The target was a bacterial ImmA/IrrE family metallo-endopeptidase: MDPIRRPPDLLVSAKQFLAWDRFPDLAIQLIRLDRPVGYFFPQGNAHPTVLLFYTDDRVREALFLLFHEVGHYLDEDTPAGSADPDLEAEQRAWRTGKELLAEFCEKEGLPLEWLSAYEDFARASLETYREKMR

The starting binder was a nanobody (VHH): QVQLVESGGGLVQPGGSLRLSCAASRSIKNVRYQGWYRQAPGKERESVASHLRGLPTLYADSVKGRFTISRDNAKNTVYLQMNSLKPEDTAVYYCTTLGVNDKDLSWGQGTQVTVSS

Folding the sequences together gives this model.
């Protein structure tokens, strides 16, 4: 018996696009939860890792979080080891994530409206972050 | 690969409590991720509690306030304290970890929890 059901095809395709095709050192783990949440653990002496929590009815939001966290992985200004990013680092990660998402959407034939949705999602996420920073 | 063995499952009445244990074959200190998942009959495996290195613990909304993940690094053991159990909590519970040098999750074989009158 297979105790783990496969994640949605869209997330599997994105994981293959990001990790297998482009960033072989990056580990991406897809974890089912009752809401989407993303985390990035930067490199040290270990593989850099994205943990992406997803739910089947909010797959697009999980996809946006995945590309955002890979944006952190690519951010050359992120210090080695574990550190919380500042607001500028969050902004860079959203921008880099958008560039990768645009390539993925073109490859998969996804609607251009998803990039606008990504920007709206990023703006909302940055507003929450600004409130925590005061 | 680290080996994980869950224990502490059983039959309990609604409103009862159980504590699950997950014994690890290697040190669990400084791992990036440790979690508990559950899989009910006919449902997908889902995360219920996650210890994230350097971050607040993440709980599924359905268990928040009732379940608590904790660790004993000296015994290489992760715990899931489950209080106020409901029939909906009936599932096989699995422990998982992502070690410092691992690219993939390690999984236990699971322990059955049954909440029934």
């Amino acid at each position: 018996m297979d105790p783990i059901r496969r994640p949605p095809d869209l997330l599997v395709s994105a994981k293959q696009f990001l990790a297998w095709d482009r960033f072989p050192d990056l580990a991406i783990q897809l974890i089912r939860l009752d809401r989407p949440v993303g985390y990035f653990f930067p490199q040290g002496n270990a593989h850099p890792t994205v943990l992406l929590f997803y739910t089947d009815d909010r797959v697009r939001e999980a996809l946006f979080l995945l590309f955002h966290e890979v944006g952190h992985y690519l951010d050359e200004d992120t210090p080695a080891g574990s550190a919380d990013p500042d607001l500028e680092a969050e902004q860079r990660a959203w921008r880099t994530g958008k560039e990768l998402l645009a390539e993925f959407c073109e490859k998969e034939g996804l609607p251009l409206e998803w990039l606008s949705a990504y920007e709206d999602f990023a703006r909302a996420s940055l507003e929450t972050y600004r409130e925590k920073m005061r | 690969q680290v080996q994980l063995v869950e224990s502490g499952g059983g039959l309990v009445q609604p409103g009862g409590s159980l504590r699950l244990s997950c014994a690890a074959s290697r040190s669990i200190k400084n791992v990036r991720y440790q979690g508990w998942y559950r899989q009910a009959p006919g449902k997908e495996r889902e995360s219920v509690a996650s210890h994230l290195r350097g971050l607040p613990t993440l709980y599924a909304d359905s268990v928040k306030g009732r379940f608590t993940i904790s660790r004993d690094n000296a015994k290489n053991t992760v715990y899931l304290q489950m209080n106020s159990l409901k029939p909906e909590d009936t599932a096989v519970y699995y422990c998982t970890t992502l070690g410092v040098n691992d690219k993939d999750l390690s999984w236990g074989q699971g322990t059955q929890v049954t909440v029934s009158s």

The site lay across the target's strands, where Ile31, Tyr39, Phe41, Leu51 and Phe53 offered a largely hydrophobic surface. Around it were the target's N-terminal segment and its loops at Leu33 to Arg35 and Gln43 to His47. The nanobody met this site with its three CDR loops and part of its framework. Residues are numbered sequentially along each chain, not by an antibody scheme.

All structures and binding outcomes described here were computed rather than measured. Each variant was made from the best design so far, called the working design, and compared with it.

## Variant 1: L98Q

In the L98Q variant, the binder's predicted hold on the target was about the same. Leu98 in CDR3 had only grazed target Thr49 and Leu51, and glutamine likewise brushed target Ala27, Gln29 and Thr49. Binder Glu46 lost its contact with target Arg32. Neither side chain at position 98 was closely engaged, which may explain the tolerance. Leucine was retained.

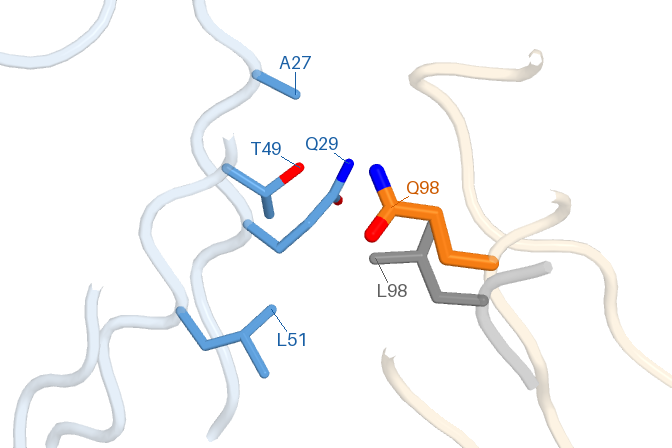
L98Q near target Ala27, Gln29, Thr49 and Leu51, with the old side chain gray, the new one orange and target residues blue. Here and below, any dashes link polar atoms that lie close in one sampled model; the description keeps to bonds found in a majority of the models.

## Variant 2: K103L

With K103L, predicted binding deteriorated sharply. Lys103 in CDR3 had rested against target Ala27 and His47 and hydrogen-bonded to the backbone of target Pro24, while its own backbone bonded to target Gln29. The variant gave no reliable pose, so its contacts could not be read. Leucine is shorter and has no side-chain hydrogen-bond donor, either of which could have mattered. The change was dropped.

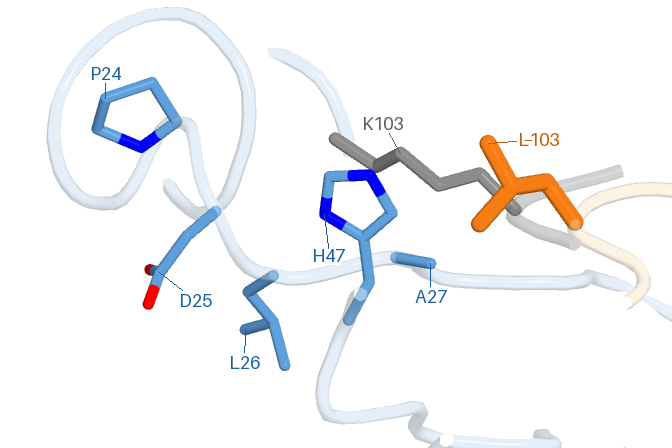
K103L with target Pro24, Ala27 and His47.

## Variant 3: L55Q

L55Q was predicted to make the nanobody bind far worse. Leu55 in CDR2 had lain against the rings of target Tyr39 and Phe41, and with glutamine no dependable arrangement of the complex emerged. A polar amide was probably a poor substitute for leucine on this aromatic patch, since burying it costs favorable interactions with water. Leu55 stayed.

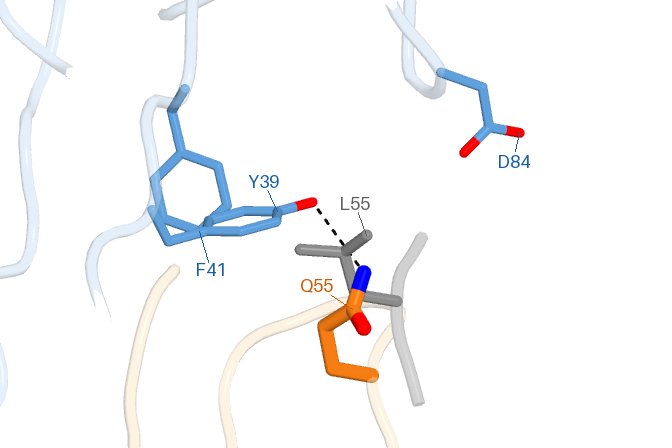
L55Q with target Tyr39, Phe41 and Asp84.

## Variant 4: K103I

For K103I, computed affinity fell steeply. The binder could not be placed with any certainty, leaving nothing to compare with the lysine's contacts at target Pro24, Ala27, Gln29 and His47. Isoleucine and leucine fared alike, which suggested that the problem was the loss of lysine's reach or charged tip more than the branching of its replacement. The starting sequence remained the working design.

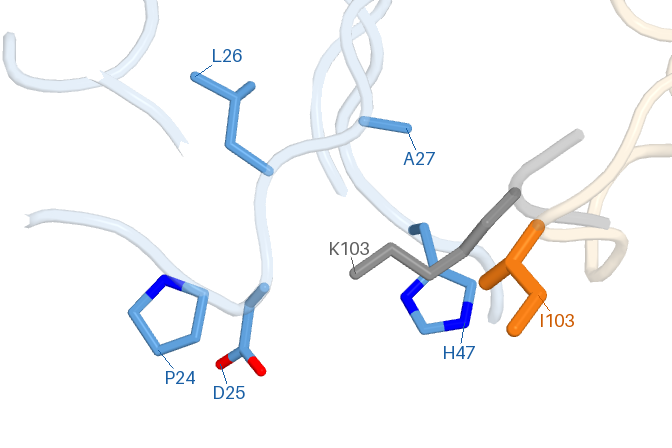
K103I laid onto the earlier design's pose, near target Pro24, Ala27 and His47.

## Variant 5: Y59I

Y59I improved modelled engagement of the target relative to the working design. Tyr59 in CDR2 had hydrogen-bonded through its backbone to target Arg35, and isoleucine kept that bond. Elsewhere, binder Arg32 gained a contact with target Ala46. The local contacts did not explain the gain, although a β-branched residue may have favored an extended backbone here. Y59I was carried forward.

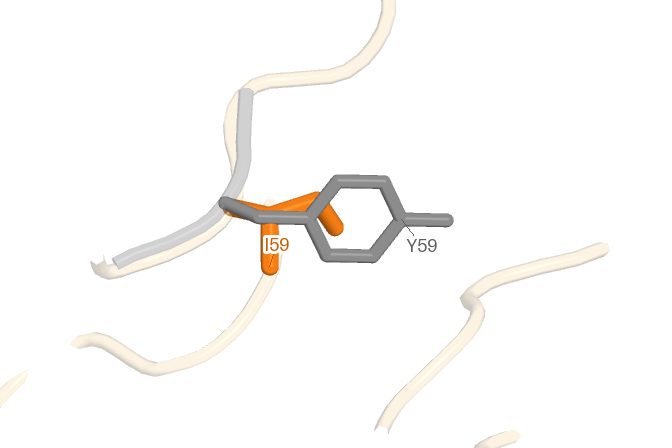
Y59I, with no target residue close enough to be drawn.

## Variant 6: L58W

Owing to L58W, the complex was predicted to weaken greatly. Leu58 in CDR2 had nestled against target Leu33 and Phe53, whereas the tryptophan variant yielded no trustworthy pose. Both side chains are hydrophobic, so the likely difficulty was fitting a large, rigid indole where leucine had sat. The change was not kept.

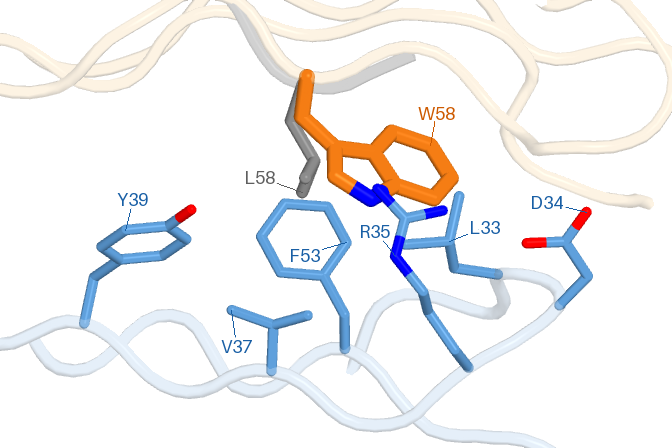
L58W laid onto the earlier design's pose, near target Leu33, Arg35, Tyr39 and Phe53.

## Variant 7: R32I

In the R32I variant, the binder's predicted hold on the target was stronger. Arg32 in CDR1 had leaned on target Phe41 and Ala46 and hydrogen-bonded to the target backbone at Pro42 and His47. Isoleucine instead sat against target Phe41, Gly44 and Thr49, with a bond from its backbone to target Asn45.

CDR3 responded too. Binder Gly99 gained a backbone hydrogen bond to target Asn45, and binder Asp102 gained one to target Gln29 along with a contact at target Gly44, while binder Val100 lost its contact with Asn45. A compact side chain may have let the target loop settle against both CDRs. R32I joined Y59I in the working design.

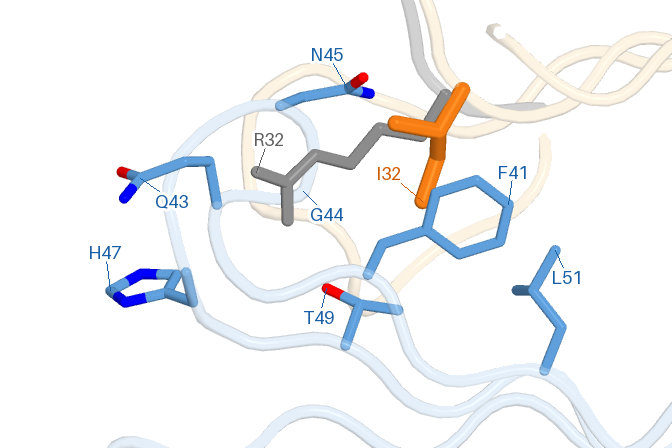
R32I with target Phe41, Gly44, Asn45, His47 and Thr49.

## Variant 8: L52P

With L52P, modelled binding deteriorated severely. Leu52 in CDR2 had spanned target Tyr39 and Phe41, but proline reached only Tyr39. Binder Ile32, Glu44 and Asp61 also lost packing against target Gly44, Arg32 and Arg35, respectively. Proline covers less surface and restricts the backbone, which could account for both the local and the distant losses. Leu52 was retained.

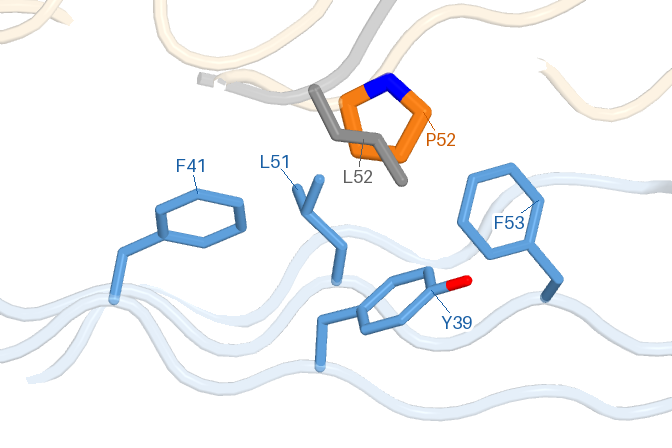
L52P with target Tyr39, Phe41, Leu51 and Phe53.

## Variant 9: D102E

D102E was predicted to make little difference to binding. Asp102 in CDR3 had hydrogen-bonded to the target backbone at Asn45, Ala46 and His47, and through its own backbone to target Gln29. Glutamate preserved these bonds and added packing against target Ala46, His47 and Thr49, but gave up a further bond to Asn45. Either carboxylate apparently suited this loop, and the broader contact brought no clear benefit. The working design kept aspartate.

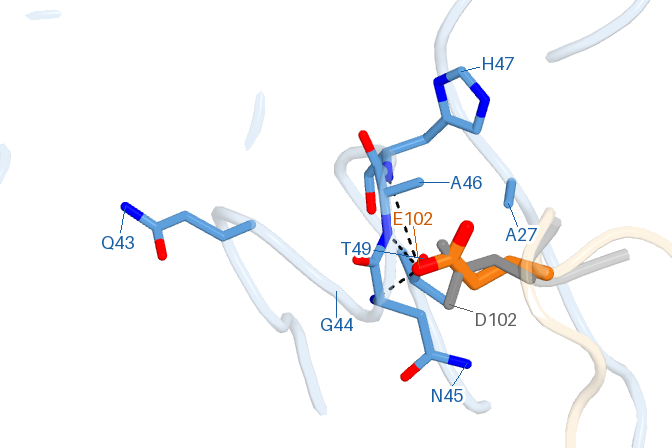
D102E with target Gly44, Asn45, Ala46, His47 and Thr49.

## Variant 10: N101G

For N101G, computed affinity went far down. Asn101 in CDR3 had only skimmed target His47, and glycine was similarly marginal at target Ala46 and His47. Binder Trp107 gained a contact with target Pro3, but binder Ile32 came away from target Gly44 and Thr49, and binder Ser50 from target Phe53. Glycine's flexibility may have unsettled a loop shape on which other contacts depended. The change was discarded.

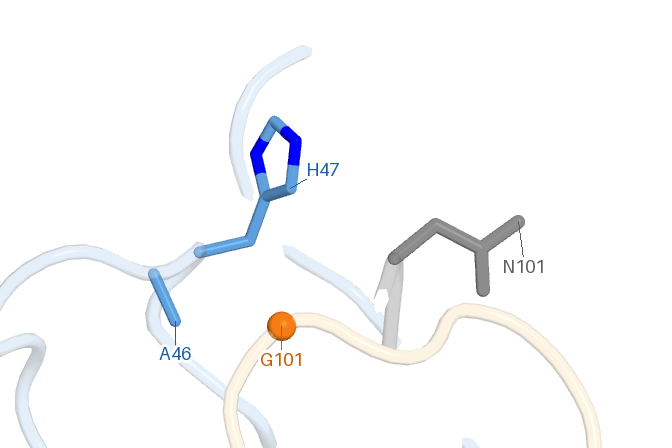
N101G with target Ala46 and His47.

## Variant 11: I32Y

I32Y greatly reduced predicted engagement relative to the working design. In CDR1, tyrosine still touched target Phe41 and Thr49, but lacked isoleucine's contact with target Gly44 and backbone bond to target Asn45. Binder Ser50, Asp61 and Ser62 also lost contacts with target Phe53, Arg35 and Asp34, respectively. Since arginine and tyrosine both trailed isoleucine, the position seemed to favor a compact hydrophobic residue. Ile32 stayed.

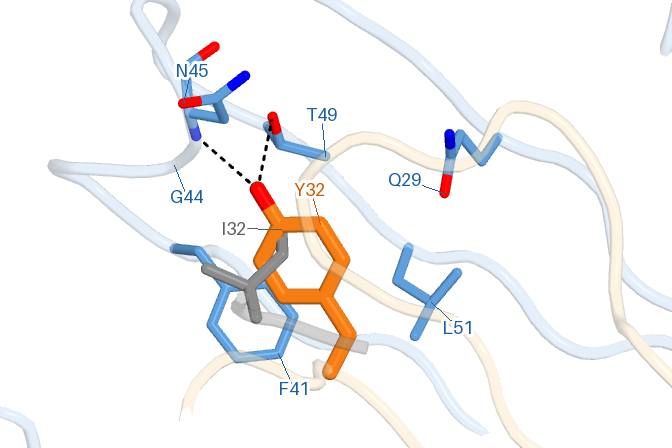
I32Y with target Phe41, Gly44, Asn45 and Thr49.

## Variant 12: L58W

Owing to L58W, now made in a design carrying R32I, the modelled complex weakened greatly. The binder adopted a different pose, in which tryptophan lay against target Asp34 and Arg35 instead of leucine's partners, Leu33 and Phe53. This supported the inference that the indole did not fit the original hydrophobic spot. The change was again set aside.

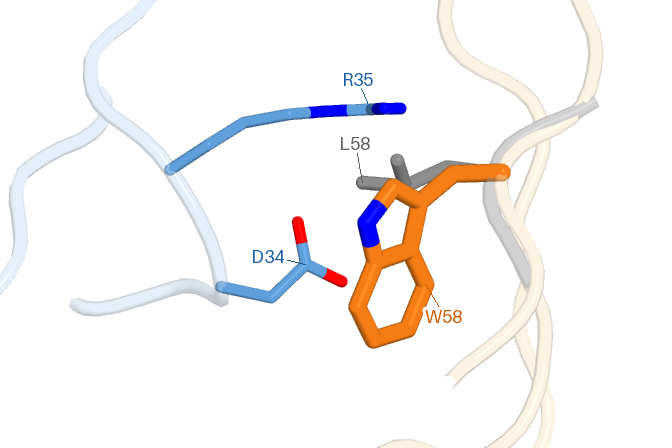
L58W near target Asp34 and Arg35, with the old binder laid onto the new pose.

## Variant 13: L58V

In the L58V variant, the binder's predicted hold was far weaker. Valine touched target Arg35 in place of Leu33 and Phe53, and binder Asp102 lost its contact with target Gly44 and its hydrogen bonds to target Asn45. Valine is shorter than leucine and branches closer to the backbone, so it may have been unable to reach the same surface. Leucine was kept.

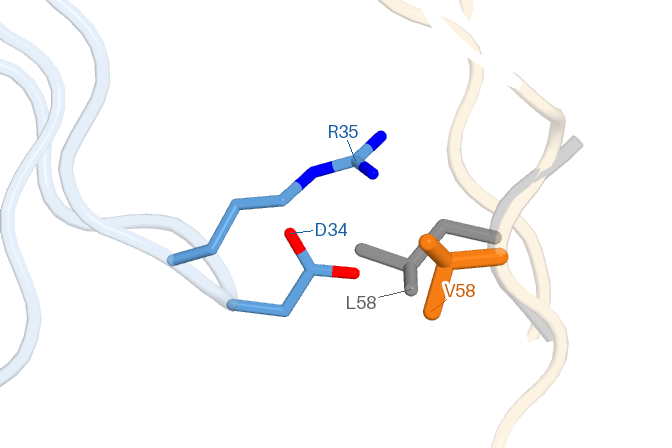
L58V near target Asp34 and Arg35, with the old binder laid onto the new pose.

## Variant 14: L58E

With L58E, computed binding deteriorated sharply. Glutamate formed a salt bridge with target Arg35 but did not reproduce leucine's packing against target Leu33 and Phe53. The pose shifted: binder Ile32 left target Gly44 and Thr49, and binder Tyr33 left target Ile31, which binder Leu105 now contacted. The new charge pair apparently could not repay the lost hydrophobic fit, and the change was dropped.

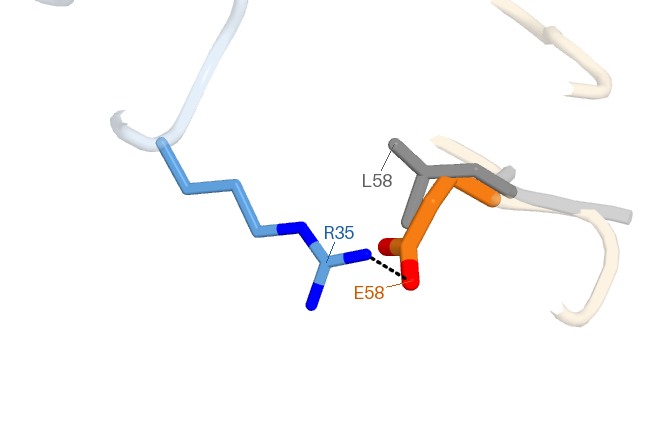
L58E near target Arg35, with the old binder laid onto the new pose.

## Variant 15: L105Q

L105Q was predicted to make the nanobody bind much worse. In the working design, Leu105 in CDR3 made only glancing contact with target Gln29. Glutamine settled against target Ile31, but binder Ile32 and Ser50 lost contact with target Gly44 and Phe53, respectively, and binder Gly99 lost its backbone bond to target Asn45. Leucine may have mattered mainly by supporting the shape of CDR3, and it was retained.

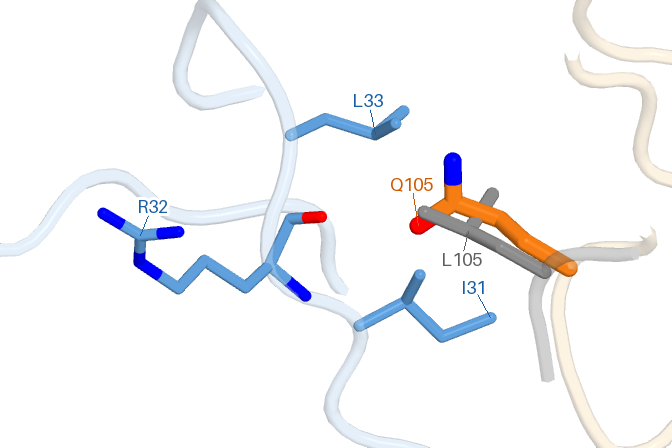
L105Q near target Ile31, Arg32 and Leu33, with the old binder laid onto the new pose.

## Variant 16: L105Y

For L105Y, expected affinity dropped steeply. No well-defined complex was obtained, and leucine's faint contact with target Gln29 did not explain so large an effect. As both an amide and a bulky aromatic ring fared poorly, a structural role for Leu105 within the binder remained plausible. The working design was left as it was.

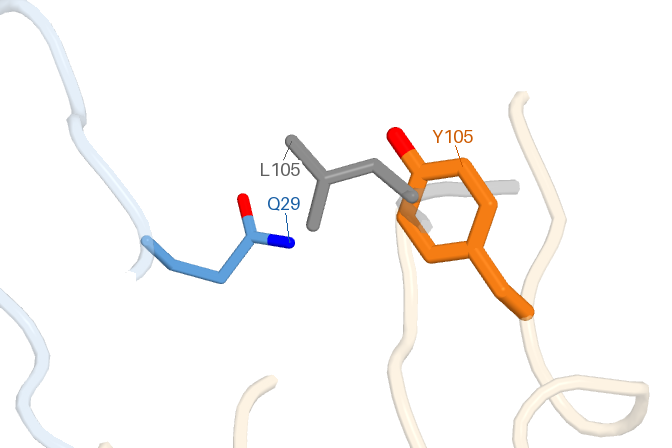
L105Y laid onto the earlier design's pose, near target Gln29.

## The final design and what the target favored

The best design overall carried R32I+Y59I: QVQLVESGGGLVQPGGSLRLSCAASRSIKNVIYQGWYRQAPGKERESVASHLRGLPTLIADSVKGRFTISRDNAKNTVYLQMNSLKPEDTAVYYCTTLGVNDKDLSWGQGTQVTVSS

It was predicted to bind far better than the starting nanobody, and its interface was modelled with confidence. Each of its two changes had brought a predicted gain in a separate step.

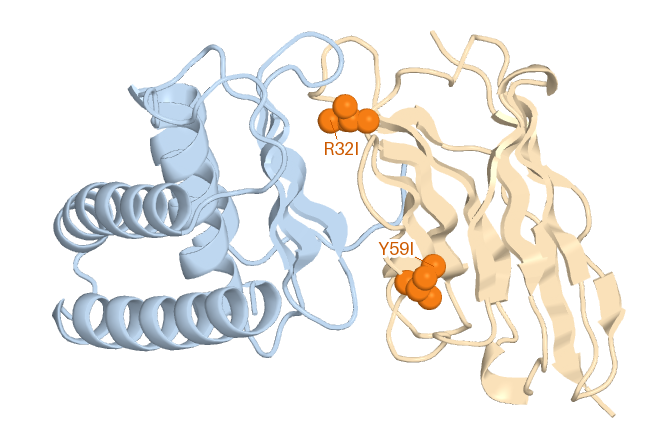
The whole final complex, with the target pale blue, the binder pale orange and the R32I+Y59I side chains as orange spheres.

The predictions favored closely fitted hydrophobic side chains over the target's strands. Binder Leu52 and Leu55 covered target Tyr39 and Phe41, and binder Leu58 met target Leu33 and Phe53. Binder position 32 did best with compact isoleucine beside target Phe41, Gly44 and Thr49. Isoleucine was also preferred to tyrosine at binder position 59, although that residue bonded to the target through its backbone.

In CDR3, the predictions accepted either acidic residue at position 102, facing the target backbone from Asn45 to His47, and preferred lysine at 103. Position 98 tolerated leucine or glutamine. Binder Tyr33 and Tyr37 against target Ile31 also formed part of the interface, as did salt bridges from binder Glu44 to target Arg5 and Arg32 and from binder Asp61 to target Arg35, but these positions were never varied.

The predictions argued against larger, smaller or charged replacements for binder Leu58, and against glutamine at 55, proline at 52, tyrosine at 32 and aliphatic residues at 103. They also favored keeping binder Asn101 and Leu105, which hardly contacted the target yet were costly to replace.